# Reshaping a helical minibinder against a MurNAc-LAA domain

The binder covered a patch of helices and neighbouring loops on a MurNAc-LAA domain-containing protein from Bacillales, where exposed hydrophobic side chains lay among charged and polar ones. Every structure and binding effect described here was computed rather than measured.

Target sequence: MLTISAGHYGKGTGAKDLIDEGEEVIFVVKELAKRLKSAQIHTNIIIDQQSKNQQQNLAYLVKVHNKTNRKLDVSIHFNAVRAKTTAAIGTEVLYVNPAILPLAKKMSAAISNAGGFKNRGAKRRTDLAILNKTTAPAILIEICFVNSTKDILLYHNNQFEIFDAIVQVLLGFV

Starting binder, 68 residues: SERERRAREVAEAERVARERIREIAESGDPDKLERAERLRRVFVRFAELGLLTAENRRAFYAAFEKLL

The binder made contact through its second and third helices and the loop between them. Each round mutated the parent, meaning the best design up to that point.

## The second and third helices

Round 1 introduced Arg35Leu and Arg38Ile, and predicted binding was far weaker. Both second-helix arginines had rested on target Phe27, with Arg35 hydrogen bonding to target Gln159 and Arg38 forming a salt bridge with target Glu24. Their shorter, nonpolar replacements could make neither bond and held no stable contact, and the binder docked differently.

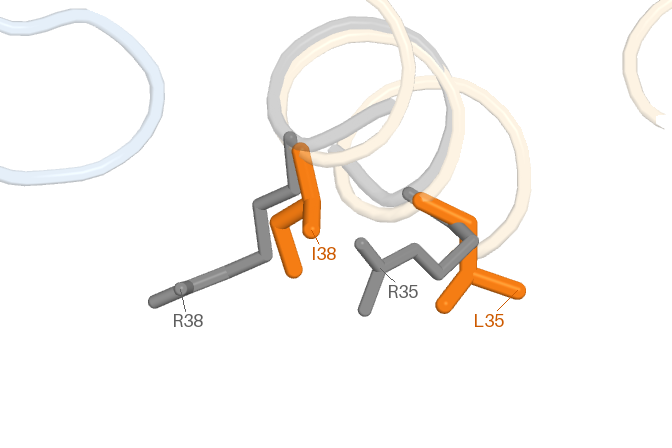
Arg35Leu and Arg38Ile, with the earlier binder overlaid on the new pose and no target residue near enough to draw; close-ups show old side chains gray, new ones orange and target residues blue. Throughout, dashed lines are the polar contacts of just the one model drawn; the discussion ignores those that don't recur across predictions.

In round 2, Phe46Tyr, Phe60Arg and Lys66Arg came out far behind in the prediction. Phe46 had nestled among target Leu18, Thr149, Ile152 and Leu153. On the third helix, Phe60 had covered target Leu153, and Lys66 had bonded to target Asn157, Asn158 and Glu161. No reliable pose emerged, perhaps because polar groups had entered a hydrophobic patch.

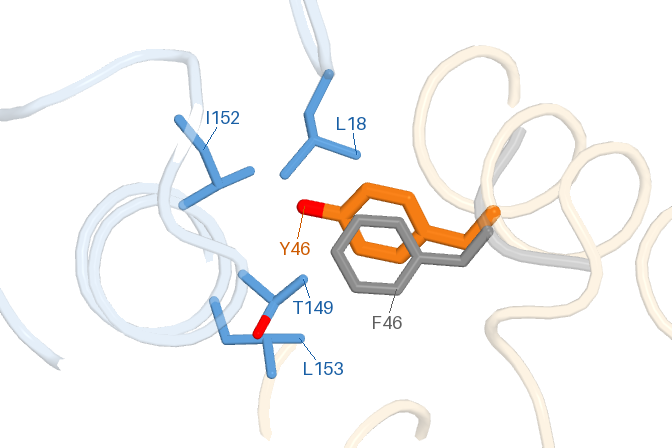
Phe46Tyr overlaid on the earlier pose, with target Leu18, Thr149, Ile152 and Leu153.

With Arg38Lys and Leu51Val, round 3 was expected to be a much weaker binder. Lysine kept the charge but lacked arginine's flat guanidinium group, while valine shortened the loop residue that had touched target Lys84. The pose was too uncertain to separate their effects.

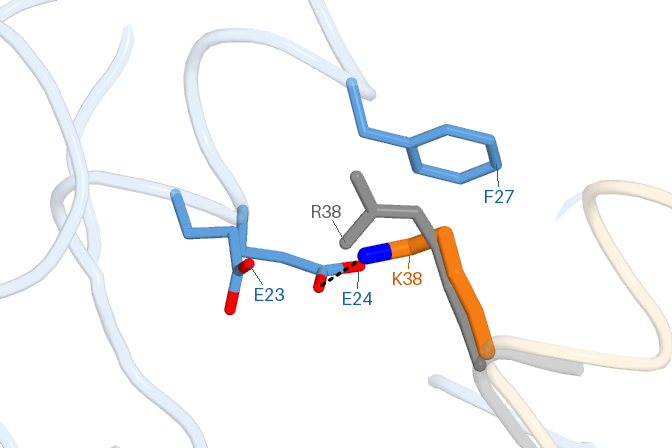
Arg38Lys with target Glu23, Glu24 and Phe27.

Round 4 combined Arg35Thr, Arg45Glu and Phe60Ser, and fell far behind in the prediction. Thr35 touched target Phe27 and Phe160 but lacked the bond to Gln159, and position 45 stayed peripheral. Ser60 bonded to target His156 and Asn157 instead of covering Leu153, which may have been a poor exchange.

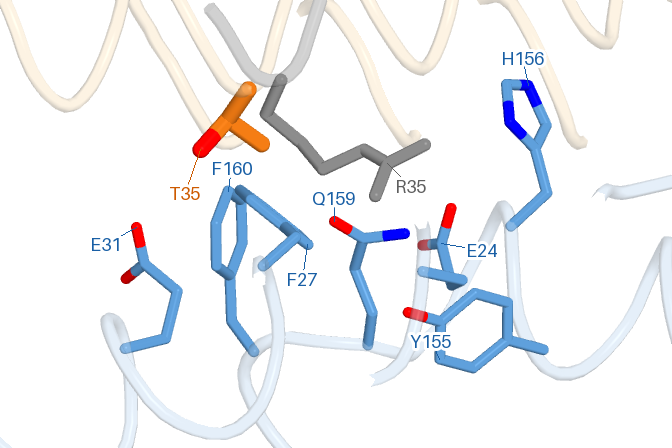
Arg35Thr with target residues including Phe27, Gln159 and Phe160.

Predicted binding was much weaker for round 5's Arg35Lys, Arg38Tyr and Ala63Phe. These replaced both arginines over target Phe27 and put a bulky ring where alanine had met target Asn157. No dependable pose was found, leaving the cause open.

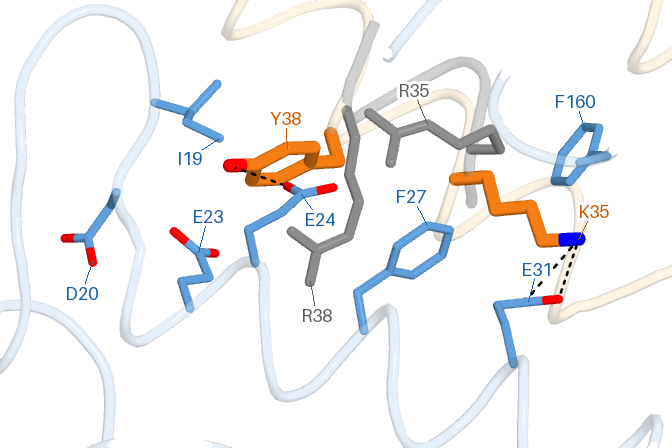
Arg35Lys and Arg38Tyr with target residues including Glu23, Glu24 and Phe27.

Asp31Tyr, Arg41Ser and Arg45Ser made round 6 a weaker binder in the prediction. Tyr31 lay against target Phe27, escaping repulsion from target Glu31 but giving up a salt bridge to target Lys34. The serines, like the arginines before them, made little contact. Binder Glu34 and Arg38 left target Phe27 and Phe46 left target Leu18, possibly outweighing the new packing.

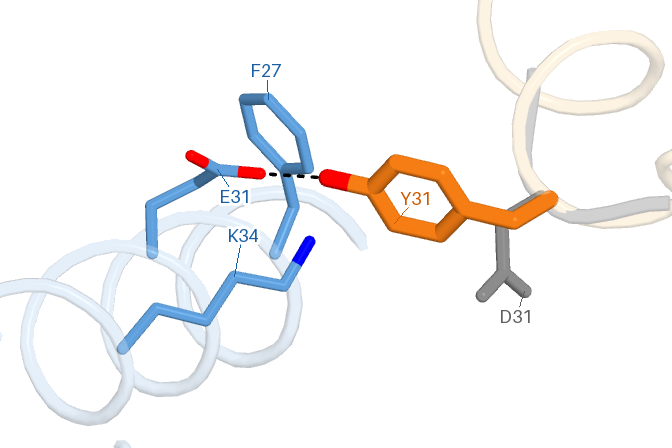
Asp31Tyr with target Phe27, Glu31 and Lys34, the earlier binder overlaid on the new pose.

Round 7, Arg35Ala with Arg38Glu, was expected to bind far more weakly. Neither position kept a lasting contact, and the binder adopted another pose. Glutamate was probably unwelcome where arginine had paired with target Glu24.

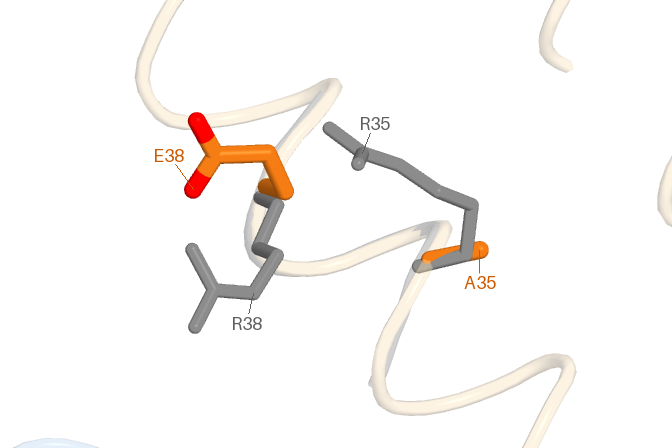
Arg35Ala and Arg38Glu, with the earlier binder overlaid on the new pose and no target residue within drawing range.

Round 8 paired Arg38Lys with Ala59Thr and came out far behind in the prediction. Ala59's backbone had bonded to target Asn157, but the variant could not be placed reliably. Both Lys38 designs had now lost their pose, suggesting that charge alone could not replace arginine, though each carried another mutation.

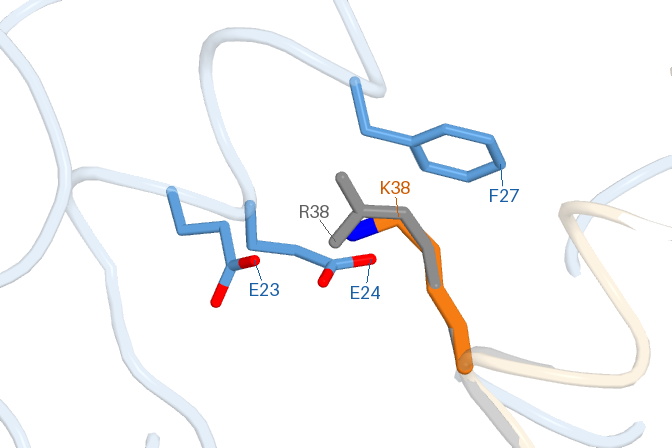
Arg38Lys beside target Glu23, Glu24 and Phe27.

For Arg38Gln and Ala63Val in round 9, predicted binding was weaker. Neutral Gln38 touched target Glu23 instead of engaging Glu24 and Phe27, and Val63 met target His156 instead of Asn157. The lost salt bridge may have contributed, as may the loss of Ala59's backbone bond.

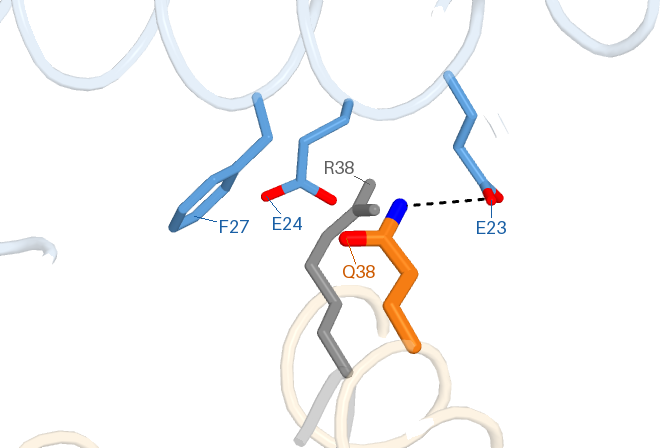
Arg38Gln with target Glu23, Glu24 and Phe27.

## The connecting loop and its flanking helices

Round 10 brought Leu51Asp and Phe60Ile, which came out ahead in the prediction. Leucine had simply leaned on target Lys84, whereas Asp51 formed a salt bridge with it and also touched target Thr149. Ile60 kept a hydrophobic contact with target Leu153. The charge pairing plausibly helped, although the mutations were not tested separately. This design became the parent.

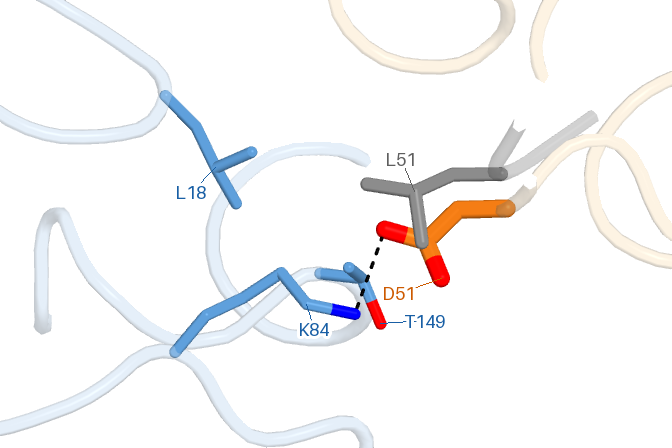
Leu51Asp with target Leu18, Lys84 and Thr149.

Glu34Asn, Arg38Ser and Leu49Glu, in round 11, were expected to give a stronger binder. Asn34 stayed on target Phe27. Ser38 surrendered that ring and the parent's salt bridges to target Glu23 and Glu24. However, Glu49 formed a salt bridge with target Lys84, which leucine had only grazed, and binder Arg45 gained one with target Asp17. These gains may have compensated, showing that Arg38 was dispensable in this setting. All three mutations were carried forward.

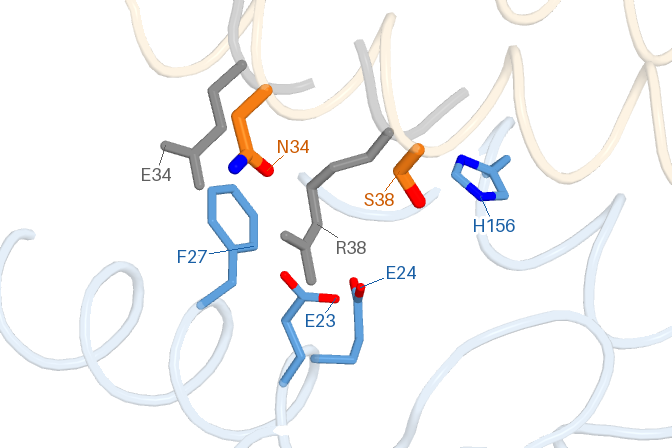
Arg38Ser and Glu34Asn with target Glu23, Glu24, Phe27 and His156.

In round 12, Asp51Trp, Glu55Trp and Lys66Trp made predicted binding far weaker. The original residues had supplied, respectively, salt bridges to target Lys84 and Lys150 and a hydrogen bond to the backbone of target Asn157. Large, uncharged rings probably suited these polar sites badly, and no credible pose remained.

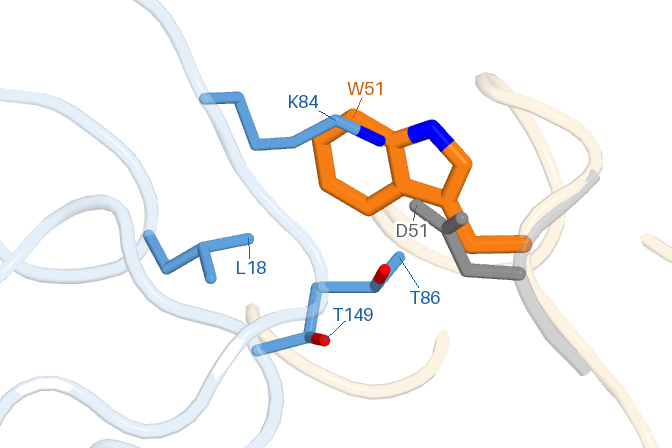
Asp51Trp overlaid on the earlier pose, with target Leu18, Lys84, Thr86 and Thr149.

## The helix faces and loop, from target Glu24 to Asn157

Round 13, Val42Arg with Ala62Ile, landed far behind in the prediction. Val42 had sat against target Ile152, while Ala62 had only brushed target Asn157. A long, charged side chain in that hydrophobic spot seemed the likelier problem, but the pose was too uncertain to tell.

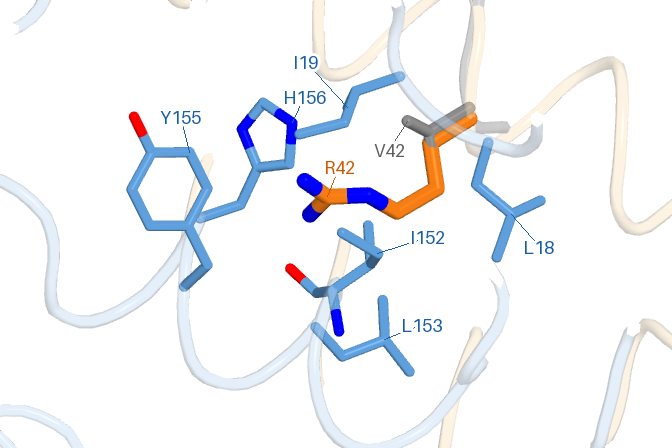
Val42Arg overlaid on the earlier pose, with target residues including Leu18, Ile152 and Leu153.

Ser38Arg and Ala62Arg were expected to weaken binding in round 14. Arg38 regained salt bridges to target Glu23 and Glu24, and position 62 remained marginal. Binder Arg45 and Glu49 lost packing against target Leu18 and Lys84, respectively, so reaching the glutamates may have cost contact elsewhere.

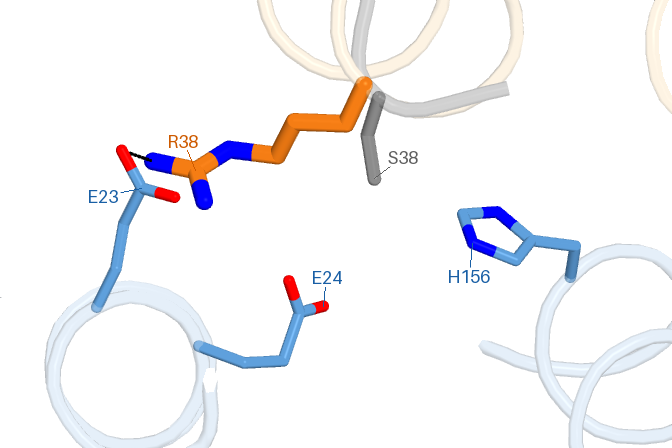
Ser38Arg with target Glu23, Glu24 and His156.

Round 15 tried Ser38Arg with Asp51Leu, and predicted binding was essentially unchanged. Arg38 engaged target Glu24 and Phe27, while binder Arg35 lost its own bridge to that glutamate. Leu51 traded the salt bridge with target Lys84 for packing against Lys84 and Thr149. Gains and losses apparently balanced, and the parent was retained.

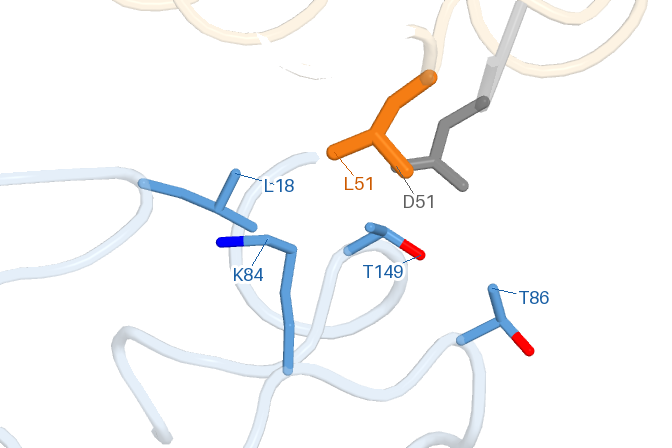
Asp51Leu with target Leu18, Lys84, Thr86 and Thr149.

With Leu39Asp, Arg41Glu and Ala63Glu, round 16 was expected to be a far weaker binder. Leu39 and Ala63 had both lain against target His156, and Arg41 had been near target Glu23. Burying carboxylates and placing acid near acid could both have been costly, though no trustworthy pose was available to check.

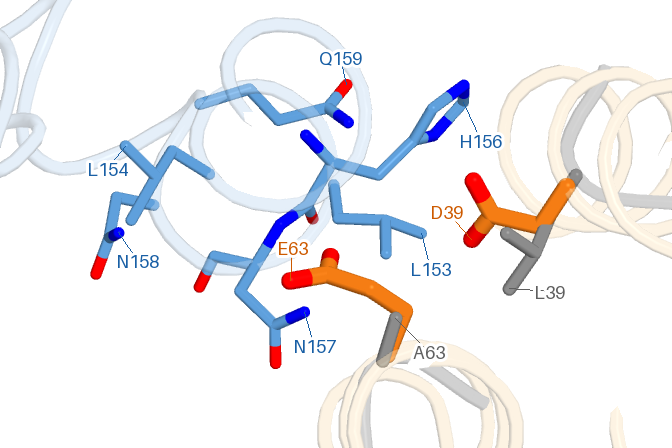
Ala63Glu and Leu39Asp overlaid on the earlier pose, with target residues including Leu153, His156 and Asn157.

Round 17 introduced Asn56Arg and Ala59Leu, and predicted binding was stronger. Leu59 kept alanine's contact with target Leu153 and its backbone bond to Asn157, and added packing against that asparagine. Arg56 left target Leu153 and sat near the like-charged Lys150, which offered no obvious benefit. The pose shifted, letting binder Ser38 hydrogen bond to target His156 and the Leu18 backbone, while Asp31 lost its bridge to target Lys34. The larger leucine and new seating plausibly explained the gain, and both mutations were kept.

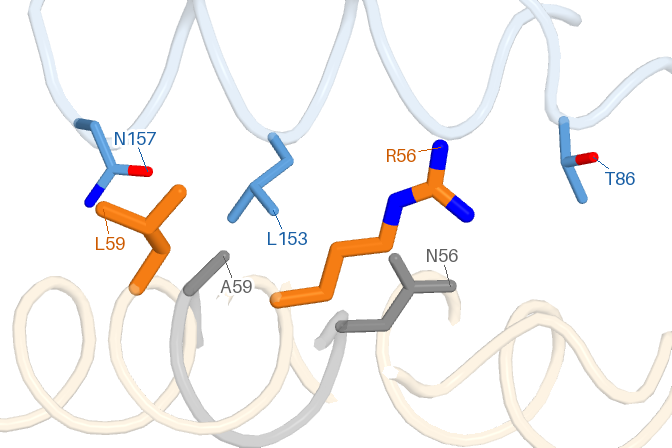
Ala59Leu and Asn56Arg with target Thr86, Leu153 and Asn157.

## The whole interface

The round 17 design was the best overall, carrying Glu34Asn, Arg38Ser, Leu49Glu, Leu51Asp, Asn56Arg, Ala59Leu and Phe60Ile. Its pose was modelled with confidence, and its predicted binding was far stronger than the starting design's.

Final binder: SERERRAREVAEAERVARERIREIAESGDPDKLNRAESLRRVFVRFAEEGDLTAERRRLIYAAFEKLL

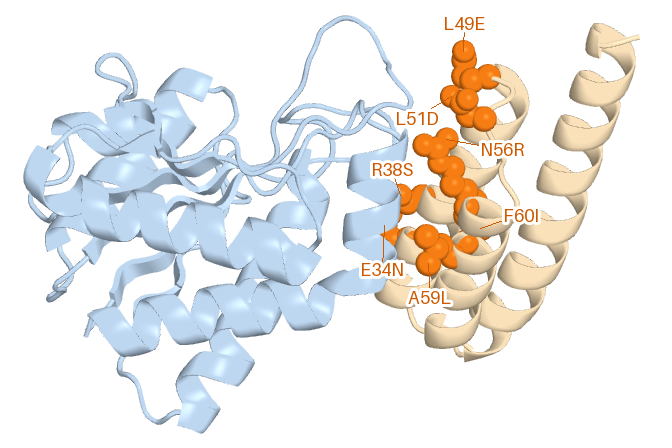
The final complex, with the target pale blue, the binder pale orange and side chains that differ from the start as orange spheres.

Because mutations always came in groups, individual preferences remained inferences. The predictions favored a hydrophobic centre, with binder Val42, Phe46, Leu59 and Ile60 around target Leu153, Val42 also reaching target Leu18 and Ile152, and Leu39 against target His156.

Around that centre, they favored Arg35 by target Glu24 and Phe27, Arg45 by target Asp17, and Lys66 by the backbone of target Asn157. A small hydrogen-bonding serine suited position 38 in the later designs, although arginine remained workable. Acids at 49 and 51 arrived with predicted gains, first pairing with target Lys84 and finally lying against Thr86, though leucine was also tolerated at 51.

The predictions argued against combinations that replaced Arg35, put charge at hydrophobic positions 39, 42 or 60, or exchanged the rim's charged residues for tryptophan.